The target is a bacterial protein containing a DUF4437 domain. Its binding site consists mostly of loops, with a few strand residues, and offers a mix of nonpolar side chains, charges and exposed backbone.

Target sequence: MSAKTLLVAATTLVLSPCLAAEPLAGNRYVPADKLPWYKEAPDLPVQLAPLWGDRAKGEGGTLLRTPGGFDSGLHNHTADYWAVVIEGEWRHWVPSTGEGKGVVLKPGAHWTQIKDQWHQDACVSKIPCTIFLFNRDPYVTHFPK

Starting antibody Fv: VH: QVQLQESGPGLVKPSETLSLTCTVSGFEVEYYDLHWVRQAPGKGLEWLGVIYPYGETYYNTPFTSRLTISVDTSKNQFSLKLSSVTAADTAVYYCARNRFNVLDHWGQGTLVTVSS VL: EIVLTQSPDFQSVTPKEKVTITCRASQSVGTFLHWYQQKPDQSPKLLIKHISTLQSGIPSRFSGSGSGTDFTLTINSLEAEDAATYYCQQMNFGGATFGQGTKLEIK

Predicted starting complex, target first:
Amino acid sequence: MSAKTLLVAATTLVLSPCLAAEPLAGNRYVPADKLPWYKEAPDLPVQLAPLWGDRAKGEGGTLLRTPGGFDSGLHNHTADYWAVVIEGEWRHWVPSTGEGKGVVLKPGAHWTQIKDQWHQDACVSKIPCTIFLFNRDPYVTHFPK
Amino acid sequence: QVQLQESGPGLVKPSETLSLTCTVSGFEVEYYDLHWVRQAPGKGLEWLGVIYPYGETYYNTPFTSRLTISVDTSKNQFSLKLSSVTAADTAVYYCARNRFNVLDHWGQGTLVTVSS
Amino acid sequence: EIVLTQSPDFQSVTPKEKVTITCRASQSVGTFLHWYQQKPDQSPKLLIKHISTLQSGIPSRFSGSGSGTDFTLTINSLEAEDAATYYCQQMNFGGATFGQGTKLEIK
């Protein structure tokens, strides 16, 4: 009986994880009235329009739109994000530390949020708010239970 | 199951402080905006104020000098104090939870009578 | 301050009829306008949130509509159990405002 040589294939696939993003196949132009808005959840008054990527699975650029007066309540995300105000006036703050309290972000303003940190957002203008949001890593939102 | 329940004395003398507690279950008070609303007998609903996570408050203008809302995270409770009460403060008092700009869950209410 | 004015204050209604209650805001309130039902000796119960979204467990005979300053609650086929007081409410910018209420009675 010959002994089988068990090839221990590294069962850890070293995920080919640090490949550069795929090149664009070409230029793309989407008029604002053709953006693919959808609601993330039925009872959350927030709309999203993906510009590129699927933010739940990896890198993406997303427009987020809310009614004026929207208040997100306390929440967090599984990924860092970078954001710019496109329309309206926005507030973002971290209640536990006081970071961002009292700051009103007007169109063109930029902020960042680290992953897993509880924070709050509000649209403080009467007109709707539109935010551009960039994430590198899979981005899932958690509200309190 | 999300539940809220008000408790406290049902009778308060004029000029004294009305003090109520809301005990909650099914969620943790430190993560939600929490509101007090009252209703005088035969009258409509009147919003009193809100407490936000980590203790910031915002009160309806007529009550800013008399109202204190606070949270006890260790007991999963939040509270109302209204000082210098008069007969006009006789009402059913409700606690309520905010989610996405709406008061989605309310306590059963407790009547407080201000009488000598 | 935003004032919400409901109409009518009171209405006596026959079962199976369509009932319409209006709520007018003193200024535009956007989408955070809600409707509550309050039966005698009970706490308010959320019926409709964000103008027109029916709360889970609420019968489909209830509906909401409107925009800007003018909003409507409709009961398409009134049932006896719908005898109650109805309140509109707005919740923008941290605070809340209630309408004065509309009482519906059967008959």
């Amino acid at each position: 009986m010959s002994a089988k040589t068990l090839l221990v294939a590294a069962t850890t696939l070293v995920l080919s994880p640090c490949l550069a993003a795929e090149p664009l196949a070409g230029n793309r132009y989407v008029p604002a009235d053709k953006l693919p808005w959808y609601k993330e959840a039925p009872d959350l008054p927030v709309q999203l329009a993906p510009l590129w990527g699927d933010r739940a699975k990896g890198e993406g650029g997303t427009l987020l739109r809310t009614p004026g007066g929207f208040d997100s309540g306390l929440h967090n995300h599984t990924a860092d994000y970078w954001a710019v105000v496109i329309e309206g006036e926005w507030r973002h703050w971290v209640p536990s530390t006081g970071e961002g309290k009292g700051v009103v972000l007007k169109p063109g303003a930029h902020w960042t949020q680290i992953k897993d940190q509880w924070h709050q957002d509000a649209c403080v203008s009467k007109i709707p708010c539109t935010i551009f949001l960039f994430n590198r890593d899979p981005y899932v939102t958690h509200f309190p239970k | 199951q999300v539940q809220l329940q008000e408790s406290g004395p049902g009778l308060v003398k004029p000029s004294e402080t009305l003090s109520l507690t809301c005990t909650v279950s099914g969620f943790e008070v430190e993560y939600y905006d929490l509101h007090w609303v009252r209703q005088a007998p035969g009258k409509g609903l009147e919003w009193l104020g809100v407490i936000y996570p980590y203790g910031e408050t915002y009160y309806n203008t007529p009550f800013t000098s008399r109202l204190t809302i606070s949270v006890d995270t260790s007991k999963n409770q939040f509270s109302l104090k209204l000082s210098s009460v008069t007969a006009a403060d006789t009402a059913v008092y409700y606690c309520a939870r905010n989610r996405f700009n709406v008061l989605d869950h309310w306590g059963q209410g407790t009547l407080v009578t201000v009488s000598s | 301050e935003i004032v919400l004015t409901q109409s009518p204050d009171f209405q006596s209604v026959t079962p199976k009829e369509k009932v319409t209650i209006t709520c007018r805001a003193s200024q535009s309130v956007g989408t955070f306008l809600h409707w509550y039902q309050q039966k005698p000796d009970q706490s308010p119960k959320l019926l409709i949130k964000h103008i027109s979204t029916l709360q889970s467990g609420i019968p489909s005979r209830f509906s909401g509509s409107g925009s800007g300053t003018d909003f409507t609650l409709t009961i398409n086929s009134l049932e006896a159990e719908d005898a109650a007081t109805y309140y509109c409410q707005q919740m923008n910018f941290g605070g809340a405002t209630f309408g004065q209420g509309t009482k519906l009675e059967i008959k």

All structures and outcomes here come from computational prediction, and none has been measured. Binder residues are labelled heavy or light, and unlabelled residues belong to the target. Numbering runs sequentially along each chain rather than following an antibody scheme. Each variant is compared with the parent sequence, the best design up to that point.

## Variant 1

Heavy N101Y + light F93W, in CDR-H3 and CDR-L3, is predicted to impair binding severely. In the parent sequence, heavy N101 hydrogen-bonds to the backbone of G69 and D71, while light F93 lies against G69, V124, S125 and K126. The variant cannot be placed reliably on the target. The larger rings may crowd the loop around G69, but their effects cannot be separated.

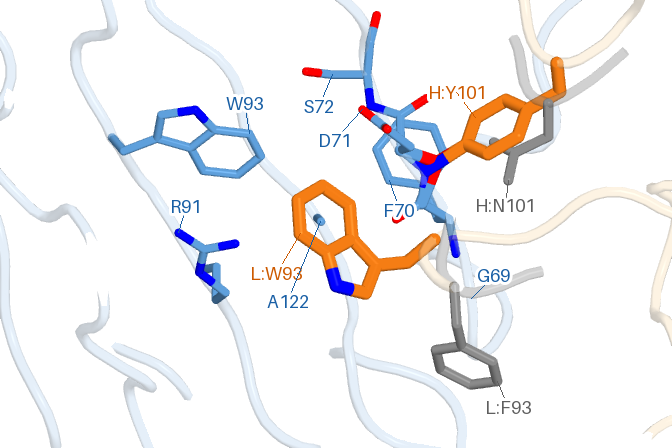
Heavy N101Y + light F93W near target G69, D71, R91 and W93, with old side chains gray, new ones orange and target residues blue. In every panel, a dashed line is a polar contact in that particular model; the discussion ignores those that don't recur across predictions.

## Variant 2

Heavy Y32F + light G30S, in CDR-H1 and CDR-L1, is favored by the calculation. Without its hydroxyl, heavy F32 gives up hydrogen bonds to the P144 and K145 backbone but still rests on P144. Light S30 bonds to the G68 backbone, where glycine had no stable contact. Elsewhere, heavy D33 gains a hydrogen bond to Q120, heavy Y52 bonds to D71, and heavy E56 forms a salt bridge with R91. Both substitutions are carried forward.

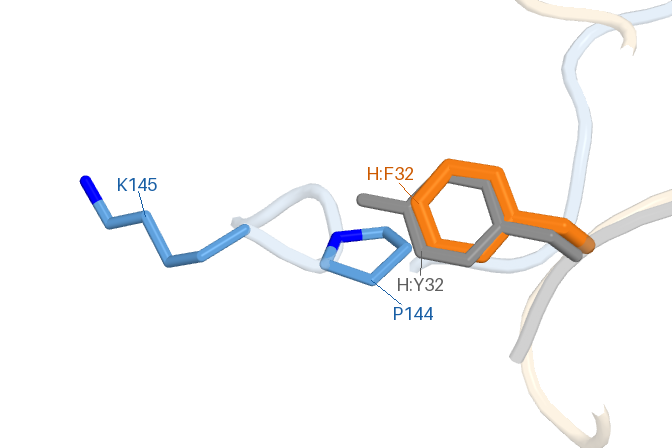
Heavy Y32F beside P144 and K145.

## Variant 3

Heavy D104E, in CDR-H3, is expected to help. Neither side chain has a lasting contact with the target, so direct contacts do not explain the gain. Heavy F100 now reaches S72, which may reflect a small adjustment of the loop. The substitution joins the parent sequence.

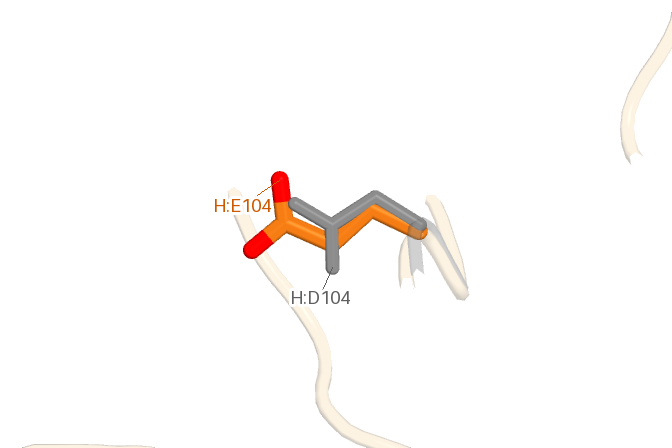
Heavy D104E, with no target residue near enough to show.

## Variant 4

Heavy P53L + light T31I, in CDR-H2 and CDR-L1, is predicted to be harmless but no improvement. Heavy L53 keeps L74 and adds P95, while light I31 keeps P67 and adds P45. These and other gains may be offset by the loss of hydrogen bonds to Q120 and D71 and of packing on W118. The parent sequence stays.

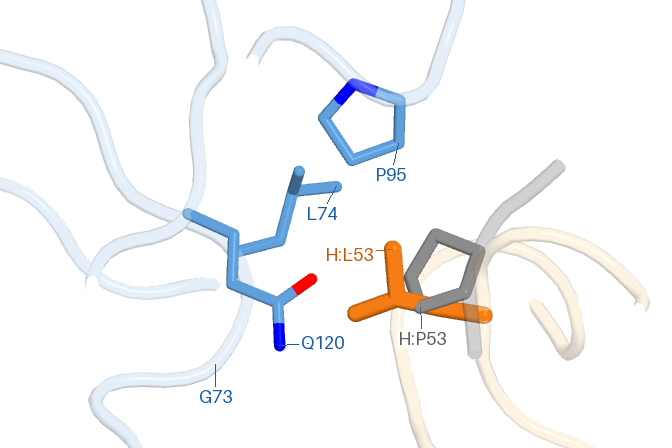
Heavy P53L near L74, P95 and Q120.

## Variant 5

The calculation strongly disfavors heavy F32D + light S30N. The antibody settles into a different pose, in which heavy D32 has left P144 and only grazes G68, and light N30 has lost the G68 bond and merely brushes F143 and P144. A carboxylate is probably a poor replacement for a ring resting on proline, although either substitution could be responsible.

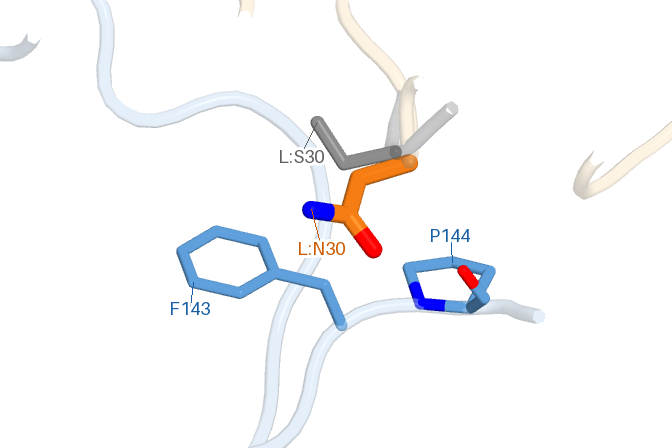
Light S30N near F143 and P144, with the old binder laid onto the new pose.

## Variant 6

Heavy P53L + light F32M, in CDR-H2 and CDR-L1, underperforms in silico. The light F32 ring spans P45, P67, G69 and F70, whereas methionine retains only P67 and F70. Heavy L53 trades L74 for P95. Because heavy P53L was tolerated in variant 4, loss of the broad aromatic face is the likelier cause, though it is not tested alone.

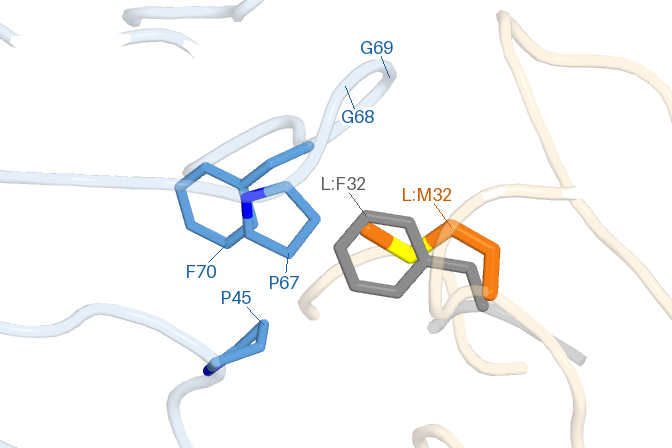
Light F32M among P45, P67, G69 and F70.

## Variant 7

Heavy N101L is expected to hurt badly. Leucine is close to asparagine in shape and still lies against F70 and D71, but its side chain cannot hydrogen-bond to the G69 and D71 backbone. Heavy F100 also loses P45 and S72, and light T31 loses P67. The amide therefore appears to anchor the surrounding interface, a reading that also fits variant 1.

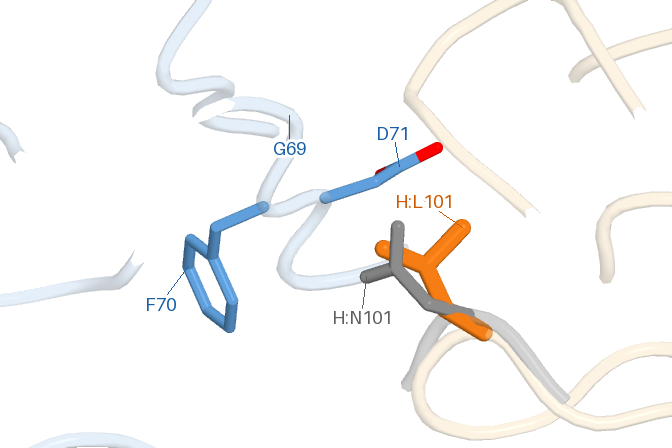
Heavy N101L against G69, F70 and D71.

## Variant 8

Heavy D33N + heavy P53W, in CDR-H1 and CDR-H2, is predicted to be harmful. Heavy N33 replaces a like-charge approach to D71 with a hydrogen bond, and heavy W53 leaves L74 for D71, W93, Q120 and D121. However, the pose shifts, drawing heavy Y31 off W118 and P144, and heavy F32 off P144. The new contacts apparently do not repay those losses.

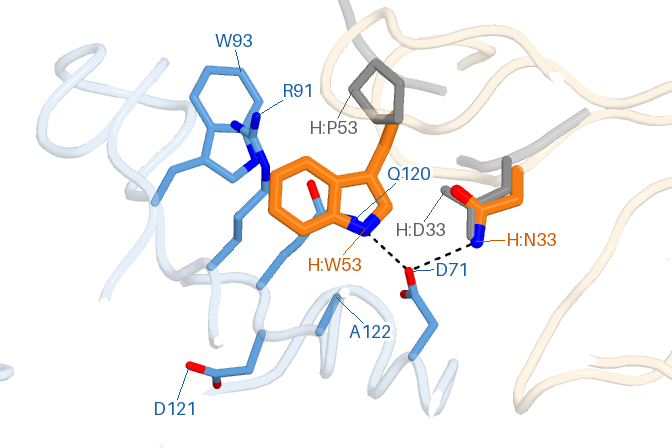
Heavy D33N + heavy P53W near D71, W93 and Q120, with the old binder laid onto the new pose.

## Variant 9

Heavy Y54R + heavy R99G, in CDR-H2 and CDR-H3, is predicted to impair binding greatly. In the parent sequence, heavy Y54 covers P95 and S96, and heavy R99 hydrogen-bonds to the P144 backbone. No dependable pose emerges for the variant. Losing the ring or loosening CDR-H3 with glycine could each contribute.

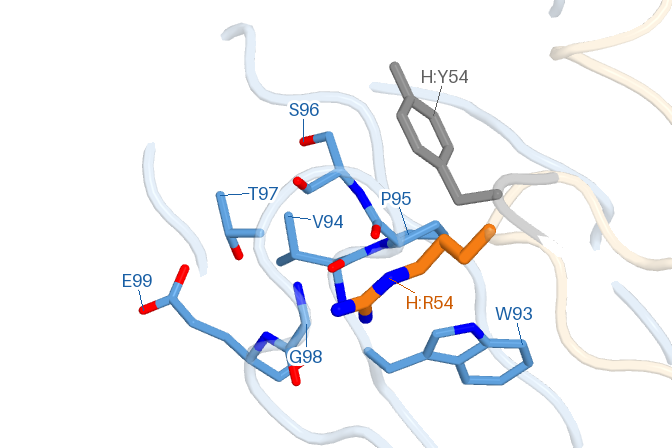
Heavy Y54R near P95 and S96, with the variant laid onto the earlier pose.

## Variant 10

Heavy F100I, in CDR-H3, leaves predicted binding about the same. Like phenylalanine, isoleucine contacts L44, P45, S72 and F143, suggesting that this patch accepts nonpolar bulk without requiring a ring. CDR-H2 gains some packing, while heavy R99 loses its bond to P144. The substitution is not kept.

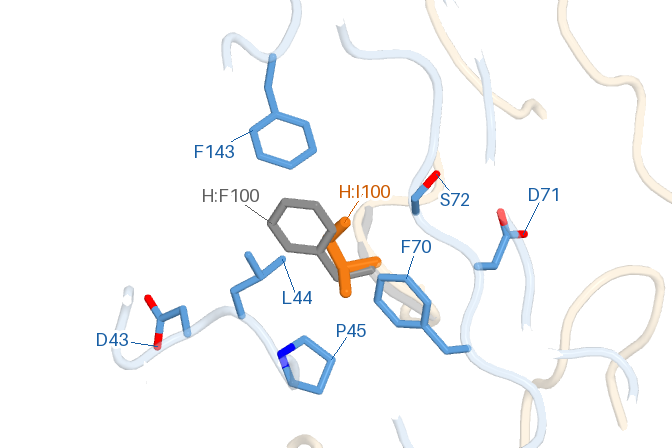
Heavy F100I among L44, P45, S72 and F143.

## Variant 11

Heavy F32Y + heavy N98Q, in CDR-H1 and CDR-H3, is neutral in the calculation. The restored tyrosine bonds to the P144 and K145 backbone again, heavy Q98 preserves a hydrogen bond to D71, and heavy R99 loses its bond to P144. This hints, without proving, that variant 2 owed more to its serine than to its phenylalanine. The parent sequence is unchanged.

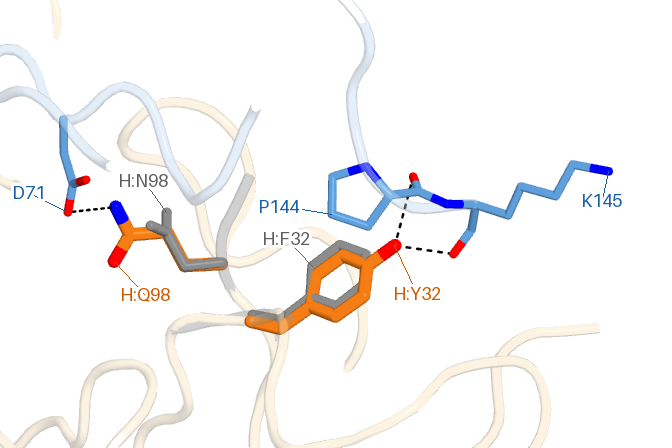
Heavy F32Y + heavy N98Q with D71, P144 and K145.

## Variant 12

Heavy Y52L + light N92S, in CDR-H2 and CDR-L3, outperforms the parent sequence in silico. Heavy L52 exchanges a hydrogen bond to D71 for packing against W93, while the smaller light S92 keeps only a faint contact with G69. Covering the indole with leucine plausibly helps, but neither substitution is isolated. Both are carried forward.

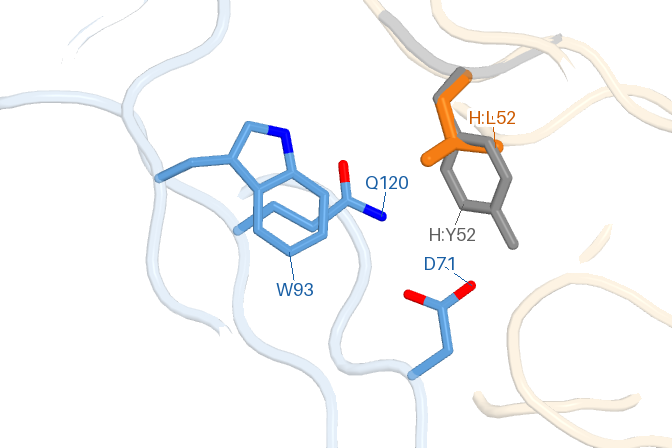
Heavy Y52L near D71, W93 and Q120.

## Variant 13

Heavy L52S + heavy Y58T, both in CDR-H2, is expected to hurt. Packing on W93 and the tyrosine's hydrogen bond to R91 disappear, presumably because the new side chains are too short. The salt bridge from heavy E56 to R91 and the bond from heavy D33 to Q120 are also lost.

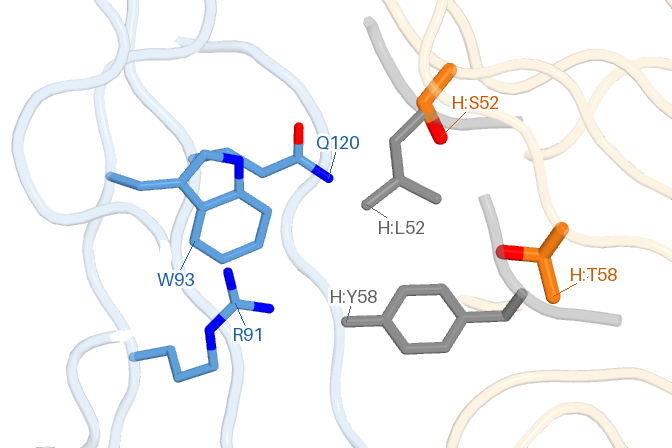
Heavy L52S + heavy Y58T facing R91, W93 and Q120.

## Variant 14

Heavy F100Y is disfavored by the calculation. Tyrosine keeps L44, P45 and F143, but loses S72 and meets D43. Since phenylalanine and isoleucine fare alike here, the added hydroxyl may be too polar or reach too far for this patch.

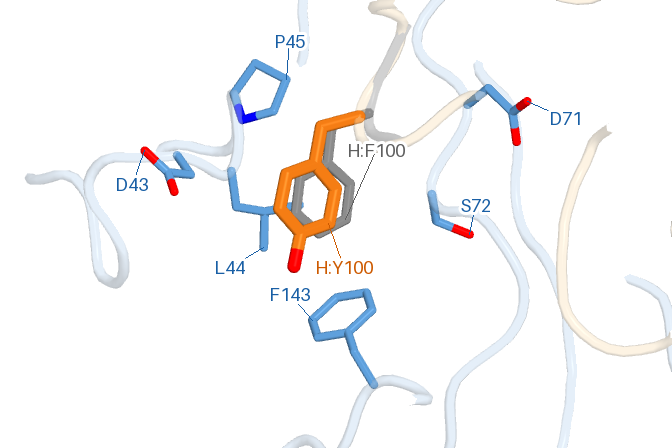
Heavy F100Y among D43, L44, P45, S72 and F143.

## The final design

Variant 12 is the best overall, carrying heavy Y32F + heavy Y52L + heavy D104E + light G30S + light N92S. It far outperforms the starting antibody in silico, and its interface is modelled with confidence.

Final sequence: VH: QVQLQESGPGLVKPSETLSLTCTVSGFEVEYFDLHWVRQAPGKGLEWLGVILPYGETYYNTPFTSRLTISVDTSKNQFSLKLSSVTAADTAVYYCARNRFNVLEHWGQGTLVTVSS VL: EIVLTQSPDFQSVTPKEKVTITCRASQSVSTFLHWYQQKPDQSPKLLIKHISTLQSGIPSRFSGSGSGTDFTLTINSLEAEDAATYYCQQMSFGGATFGQGTKLEIK

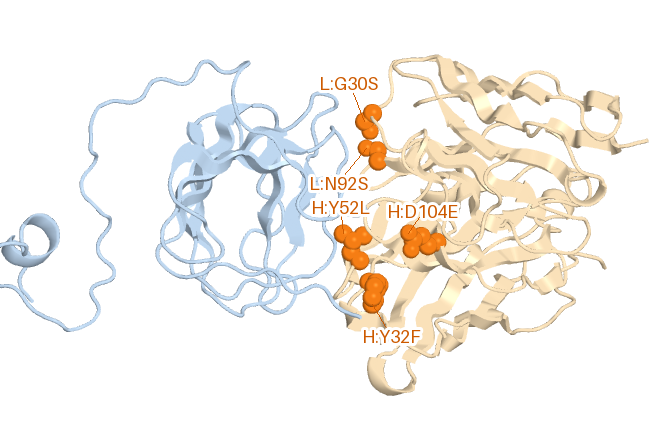
The final complex, with the target pale blue, the binder pale orange and side chains that differ from the start as orange spheres.

The predictions favor a binder that hydrogen-bonds to the target backbone from G68 to D71. Asparagine at heavy 101 has the clearest support, and serine at light 30 probably contributes. Around this anchor, they favor phenylalanine at light 32 and light 93, phenylalanine or isoleucine at heavy 100, and an aromatic ring at heavy 32 against P144. In CDR-H2, the preferred arrangement puts leucine at heavy 52 on W93, tyrosine at heavy 54 over P95, and heavy E56 and heavy Y58 beside R91. Glutamate is favored at heavy 104 despite making no steady contact.

The calculation argues against leucine at heavy 101 and tyrosine at heavy 100. Paired substitutions also suggest avoiding an acid at heavy 32, short side chains facing R91 and W93, and added bulk that pulls CDR-H1 away from P144.